Engineer: This site on a Microbacteriaceae toxin mixes charged side chains, greasy patches and exposed strand backbone. How does a nanobody satisfy all three?

The target: MRTRWTDSADKHGIDHADTLHAIAHRRAFIAAYDPARVEGKPPADLFVGPTVDGTQMLEVLVHRYIPDAVEIFHVMELRSSTIERARKIIEQRRKEQE

The starting nanobody: EVQLVESGGGLVQPGGSLRLSCAASGRISSYSTLGWYRQAPGKGRELVAGIIGGETYTGYADSVKGRFTISRDNAKNTLYLQMNSLRPEDTAVYYCAFQLPFDIGFLGLGNDYWGQGTLVTVSS

A model of the two together, with the target as the first chain:
């Protein structure tokens, strides 16, 4: 897997190791959490997961590229607004899958 | 429950073309990630083509780029792989797969549903 970090991914000072840990040990994943804002890019996917030491939960937004590349563009401590939005999306998608 | 069934494999000469189909028996979300994988005998399974975010992004492995085209027909609930300019190294069992557009807990990033596979043999 190839990983690319945008400047915006570093804005909140989250260690890259913690971000990668949060992706690898995620507690939640939502594909197409946000639509693509730039033509030619895939939609943004959300990962929610812990830091290496487990003391914080992170929200991570990425673009996934076939077959094996990931662009990380947003990382910060998990916000309650993100939890609320993620919960609504999951609920809606469960109903659609039923 | 979604079931996936591949078809369209066969024996073809180098330079030939085949179109693989993957029919789904249940609803596939517009947010699902869809893919074609292949596995040659004694080798690992590799992703060769995928659709992310419905149809907003398609991507290909370098080994097939320019020769293979992935597409989806929502009316027929079917995923396609058009394979042109086939080479002997394209010989493999081809699988369609899709990933649910969300998970909770410790589920992996892997695909949630797989087809049974269809054999493609490219030989003189």
């Amino acid at each position: 897997m190839r990983t690319r970090w945008t400047d915006s991914a570093d804005k909140h000072g989250i260690d890259h190791a913690d971000t990668l840990h949060a992706i690898a040990h995620r507690r939640a994943f939502i594909a197409a959490y946000d639509p693509a804002r730039v033509e030619g890019k895939p939609p943004a996917d959300l990962f929610v997961g812990p830091t290496v030491d487990g003391t914080q939960m992170l929200e991570v937004l990425v673009h996934r590229y076939i077959p094996d590349a990931v662009e990380i563009f947003h990382v910060m401590e998990l916000r309650s607004s993100t939890i609320e939005r993620a919960r609504k999306i999951i609920e809606q998608r469960r109903k659609e899958q039923e | 429950e979604v079931q996936l069934v591949e078809s369209g494999g066969g024996l073809v000469q180098p330079g030939g073309s085949l179109r693989l189909s993957c029919a789904a028996s249940g609803r596939i979300s517009s947010y699902s990630t869809l893919g074609w994988y292949r596995q040659a005998p004694g080798k690992g399974r590799e992703l060769v083509a995928g659709i992310i975010g419905g149809e907003t992004y398609t991507g290909y492995a370098d080994s097939v780029k320019g020769r293979f085209t992935i597409s989806r027909d929502n009316a027929k609930n079917t995923l396609y792989l058009q394979m042109n300019s086939l080479r002997p190294e394209d010989t493999a069992v081809y699988y369609c797969a899709f990933q649910l557009p969300f998970d909770i807990g410790f589920l992996g990033l892997g695909n949630d549903y797989w087809g049974q596979g269809t054999l493609v043999t490219v030989s003189s």

Analyst: Initially, its CDR3 hydrogen-bonds to the target's backbone at R27, F29 and A31, CDR1 reaches a helix around target R93, and CDR2 lies against target P43 and I66. Numbering is sequential along each chain, with no antibody scheme. All structures and binding effects here are computed, not measured.

Engineer: In CDR3, L100 grazes target F29 and Q97, while F102 rests on the helix at I90, R93 and R94. Does L100S+F102I damage the interface?

Analyst: No, it likely benefits binding greatly and becomes the incumbent. I102 keeps only target I90, and binder I104 gains target A28, though hydrogen bonds to target R93 and R26 disappear. Smaller side chains may let the loop settle, but neither substitution can be credited alone.

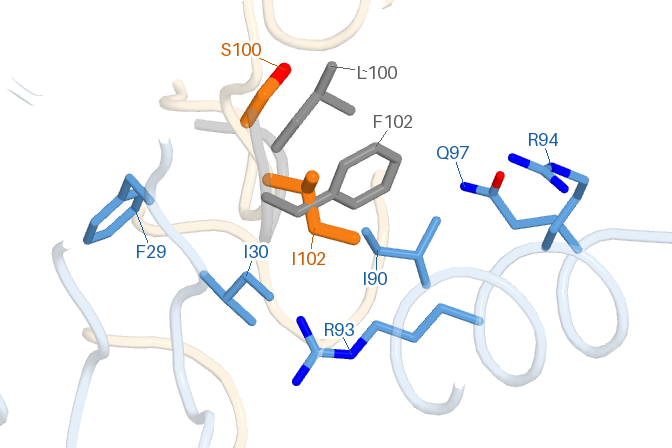
L100S+F102I near target F29, I90 and R93, with old side chains gray, new ones orange and target residues blue. Each close-up shows one of several predicted models, with close polar atoms joined by dashes; the discussion ignores those that don't recur across predictions.

Engineer: Q99 in CDR3 hydrogen-bonds to target R64. Does the Q99E mutant hold on as well?

Analyst: Yes, about as well by prediction, so Q99 stays. The hydrogen bond becomes a salt bridge, whose attraction may be offset by the cost of stripping water from a charge.

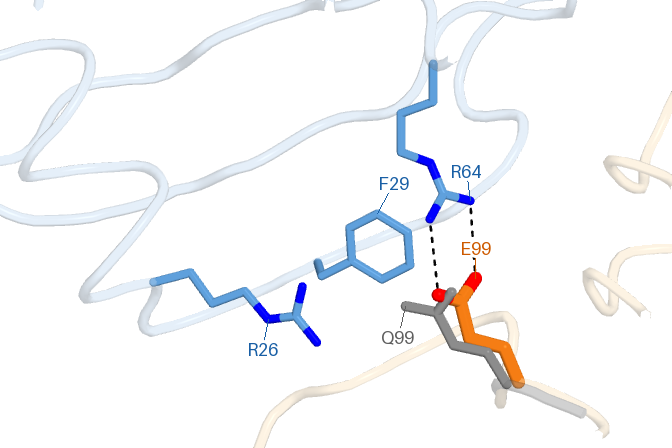
Q99E with target R26, F29 and R64.

Engineer: In CDR1, S29 brushes target Q97 and Y31 leans on target R93. Verdict on S29T+Y31R?

Analyst: Strongly detrimental in the model, with no reliable binding arrangement found. An arginine beside target R93 could be repelled, though the threonine may contribute too.

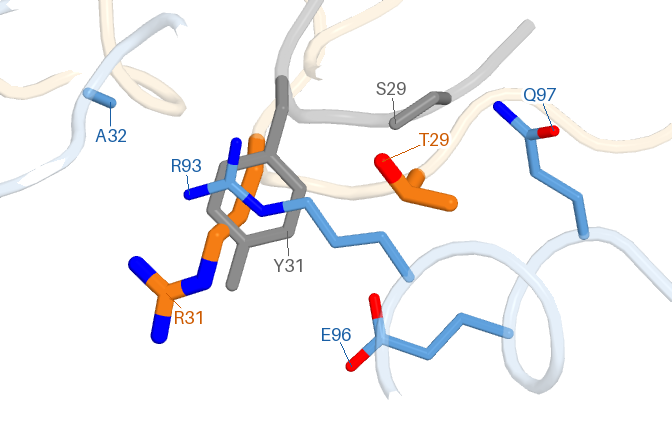
S29T+Y31R with target R93, E96 and Q97.

Engineer: Binder Y31 meets target R93, and I102 meets target I90. What happens with Y31K+I102N?

Analyst: Predicted binding gets much weaker. K31 still touches R93, and N102 reaches target I30 and I90. Like charges together, or a polar amide among hydrocarbons, could each be responsible.

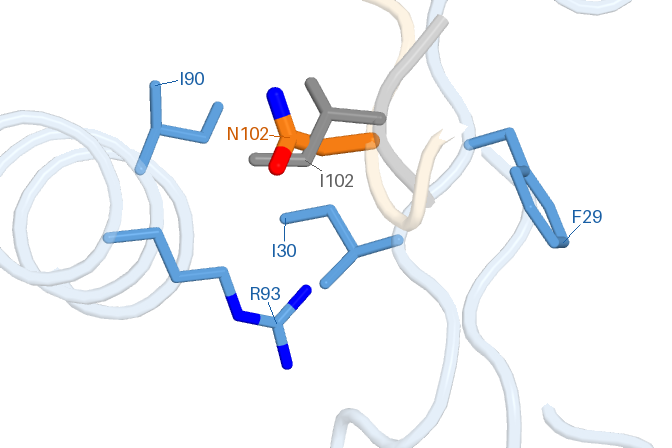
I102N with target I30, I90 and R93.

Engineer: L107 in CDR3 has no consistent target contact. How does L107E compare with the incumbent?

Analyst: It is expected to bind far more weakly. E107 only skims target R26, and the contacts don't explain the loss. Perhaps leucine supports the loop's own fold.

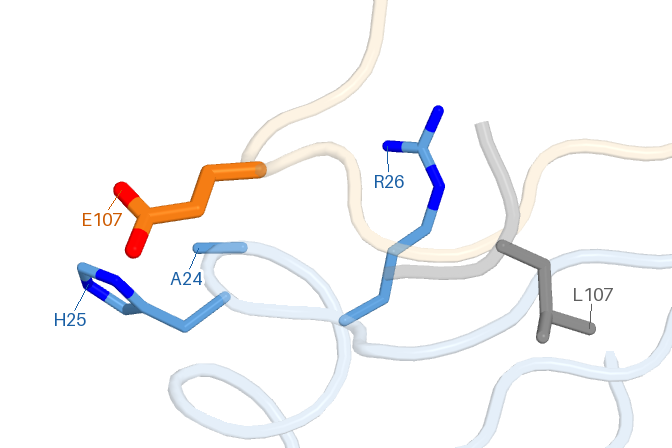
L107E near target H25 and R26, with the old binder overlaid on the new pose.

Engineer: G59 in CDR2 lies just within reach of target I66. Does G59A harm the interface?

Analyst: Yes, binding likely suffers badly, and the model cannot place the nanobody with confidence. There may be no room for even a methyl group, or the backbone may need glycine's freedom.

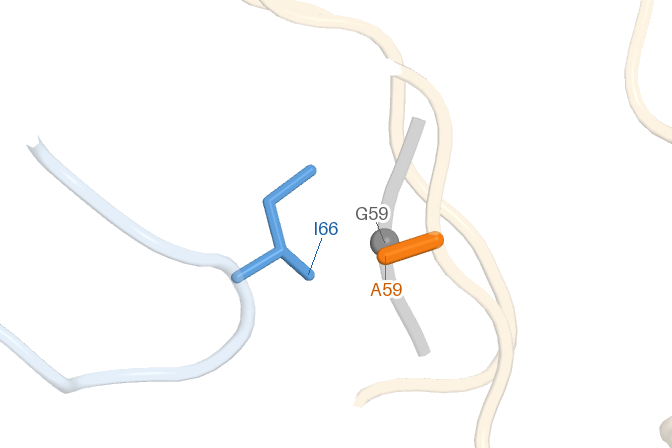
G59A with target I66.

Engineer: In CDR3, D103 forms a salt bridge with target R26 and meets F29 through both packing and a backbone hydrogen bond. L109 grazes target I90. Does D103A+L109V hold on as well?

Analyst: No, it is predicted to hold on less well. A103 keeps the backbone bond but loses the bridge and packing, while V109 brushes target R26. Those losses are a plausible cause, though L109V is not separated out.

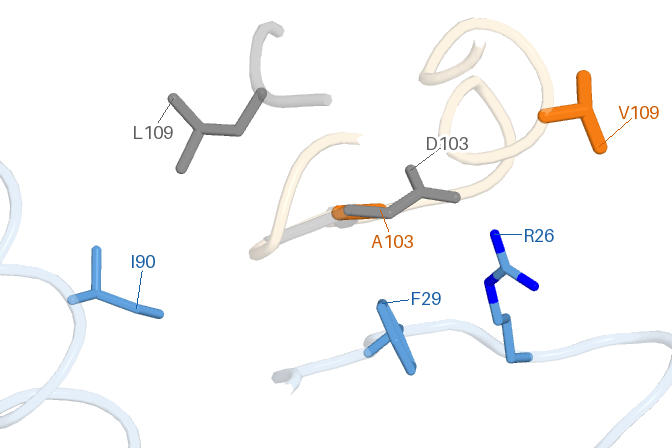
D103A+L109V with target R26, F29 and I90.

Engineer: P101 in CDR3 shares a backbone hydrogen bond with target A31. Verdict on P101T?

Analyst: Heavily detrimental, as computed. That bond survives and binder I102 gains target R93, but binder I104 slips off target A28. Proline's ring probably holds the loop in a shape that threonine cannot enforce.

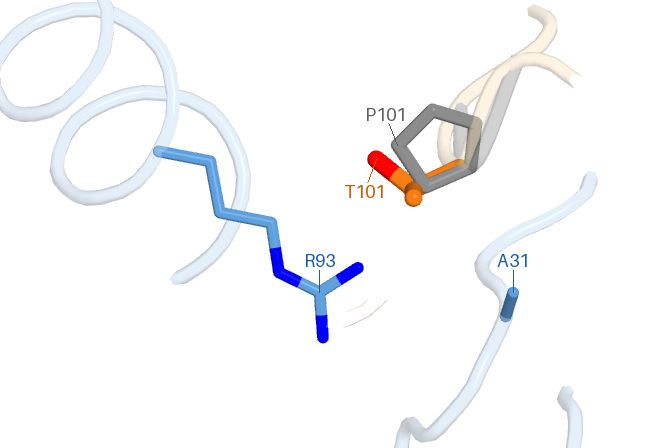
P101T with target A31 and R93.

Engineer: Binder D103 still has its salt bridge to target R26 and its contacts with F29. What happens if we go with D103Y?

Analyst: Predicted binding improves, making this the incumbent. Y103 keeps the backbone bond and lies across target R26, R27 and A28. Binder Y57 and G105 also gain hydrogen bonds to the target's backbone. Covering the strand with a broad ring seems worth more than the salt bridge, and alanine offered neither.

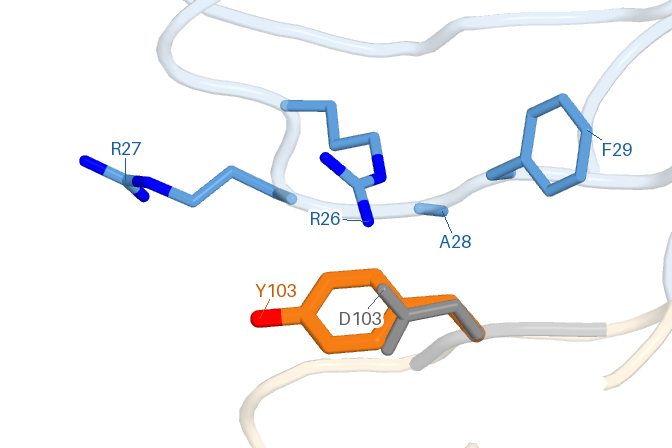
D103Y with target R26, R27, A28 and F29.

Engineer: With Y103 in place, binder Q99 still hydrogen-bonds to target R64. Describe how Q99E binds now.

Analyst: Much as the incumbent does, according to the model, so it is not adopted. E99 bridges to R64 and touches target F29, but CDR2 trades contacts at target R64 and I66 for others at P42 and P43. Gains and losses may cancel.

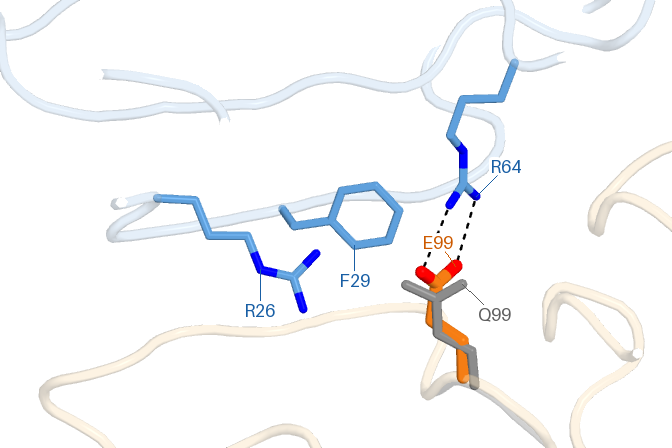
Q99E with target R26, F29 and R64.

Engineer: Binder Y31 now rests on target R93 and hydrogen-bonds to E96, while P101 pairs with the backbone of target A31. Does Y31E+P101Y damage the interface?

Analyst: Yes, binding likely suffers severely, and no dependable pose emerges. Losing proline was already costly by itself, so that may suffice. The effect of glutamate near target E96 remains unresolved.

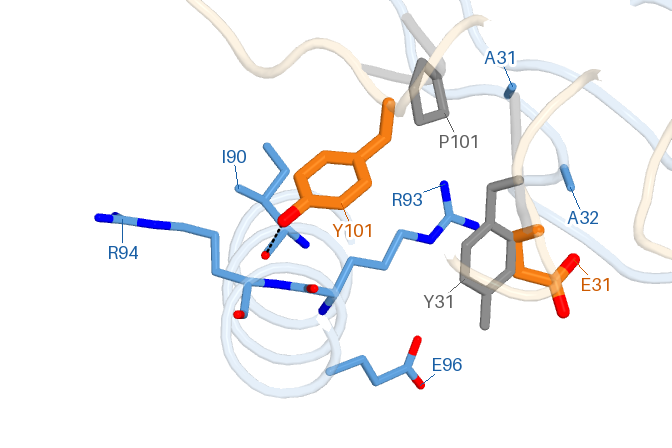
Y31E+P101Y with target A31, R93 and E96.

Engineer: G50 in CDR2 makes only glancing contact with target I66. Does G50Y hold on as well?

Analyst: No, its predicted hold is far worse, with no trustworthy placement. A tyrosine probably crowds the space where the target's I66 loop sits.

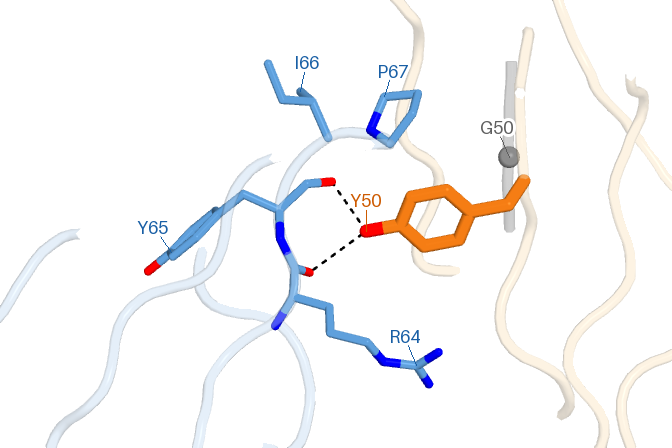
G50Y with target R64, Y65, I66 and P67.

Engineer: I104 in CDR3 sits against target A28 and I90. Verdict on I104L?

Analyst: Neutral in the prediction, and I104 stays. Leucine loses A28 but keeps I90, suggesting that hydrophobic bulk matters more here than exact branching.

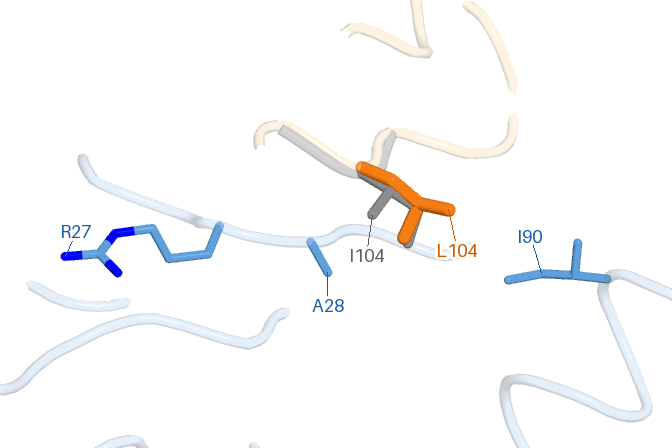
I104L with target R27, A28 and I90.

Engineer: Binder I102 also touches target I90. What happens with I102L?

Analyst: Computed binding gets much weaker, although leucine reaches target I30 and R93 as well as I90. More contact need not mean better fit. Isoleucine branches next to the backbone, which may favor an extended conformation. The phenylalanine and asparagine seen here earlier also lack that branch.

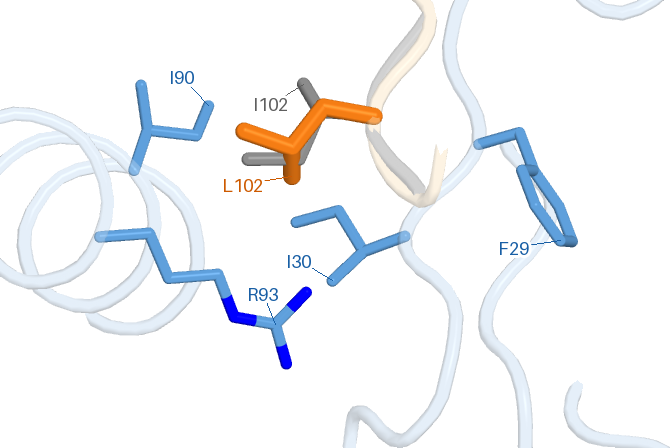
I102L with target I30, I90 and R93.

Engineer: G105 in CDR3 makes a backbone hydrogen bond with target R27. How does G105E compare with the incumbent?

Analyst: It is predicted to bind more tightly and takes over. E105 keeps the backbone bond, lies along R27 and forms a salt bridge with it. The likely advantage is a complementary side chain added where the backbone is already aligned.

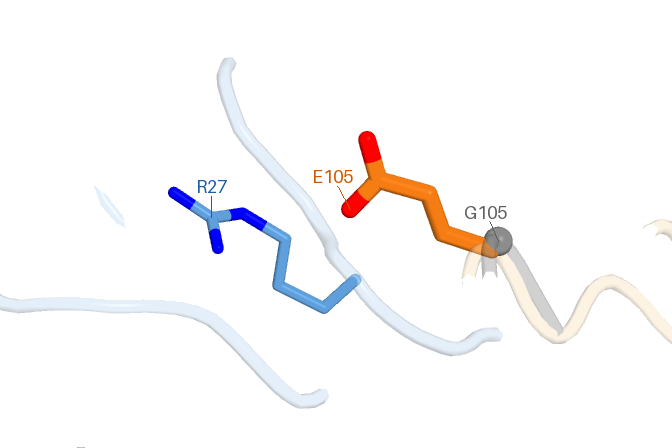
G105E with target R27.

Engineer: Binder P101 retains its backbone bond to target A31. Does P101V hurt the interface?

Analyst: Yes, binding likely suffers greatly, even though valine keeps the bond and adds packing against A31. Both polar and hydrophobic replacements now fare poorly, which points to proline's backbone constraint.

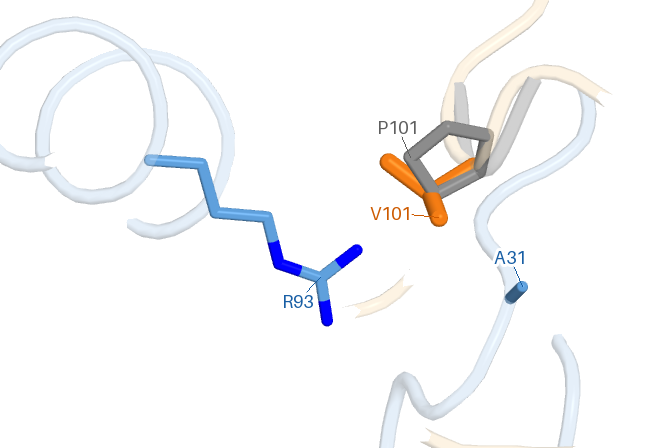
P101V with target A31 and R93.

Engineer: S100 in CDR3 only brushes target F29. Does S100E hold on as well?

Analyst: Yes, about equally in the model, so serine remains. E100 finds no lasting target contact, presumably leaving its charge in water.

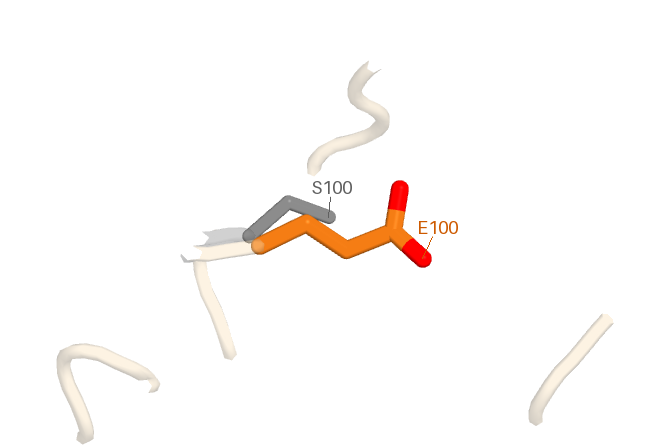
S100E, with no target residue close enough to be drawn.

Engineer: Which design comes out best, and what does this target want from a binder?

Analyst: The best carries L100S+F102I+D103Y+G105E. Its interface is confidently modelled, and its predicted binding is far better than the starting nanobody's.

Its sequence: EVQLVESGGGLVQPGGSLRLSCAASGRISSYSTLGWYRQAPGKGRELVAGIIGGETYTGYADSVKGRFTISRDNAKNTLYLQMNSLRPEDTAVYYCAFQSPIYIEFLGLGNDYWGQGTLVTVSS

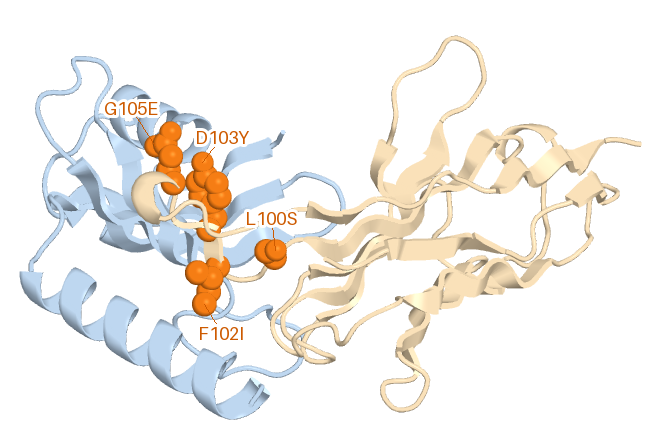
The final complex, with the target pale blue, the binder pale orange and side chains that differ from the start as orange spheres.

Analyst: The predictions favor a CDR3 that pairs its backbone with target A31, F29 and R27 through binder positions 101, 103 and 105. They favor proline at 101, apparently for shape, a tyrosine ring at 103 covering target R26 to A28, and glutamate at 105 facing target R27. Against target I90, position 102 prefers isoleucine, while 104 accepts isoleucine or leucine.

Around that core, binder Y31 meets target R93 and E96, though it was never changed alone. Binder T33 and Q99 hydrogen-bond to target R64, with glutamate equally acceptable at 99. Binder L47, I52 and Y57 supply hydrophobic and aromatic cover around target I66.

The predictions argue against enlarging binder G50 or G59, replacing P101, or putting glutamate at 107. Acidic side chains bring no general reward despite the target's arginines, and extra contacts seem to help only when the loop's fit is preserved.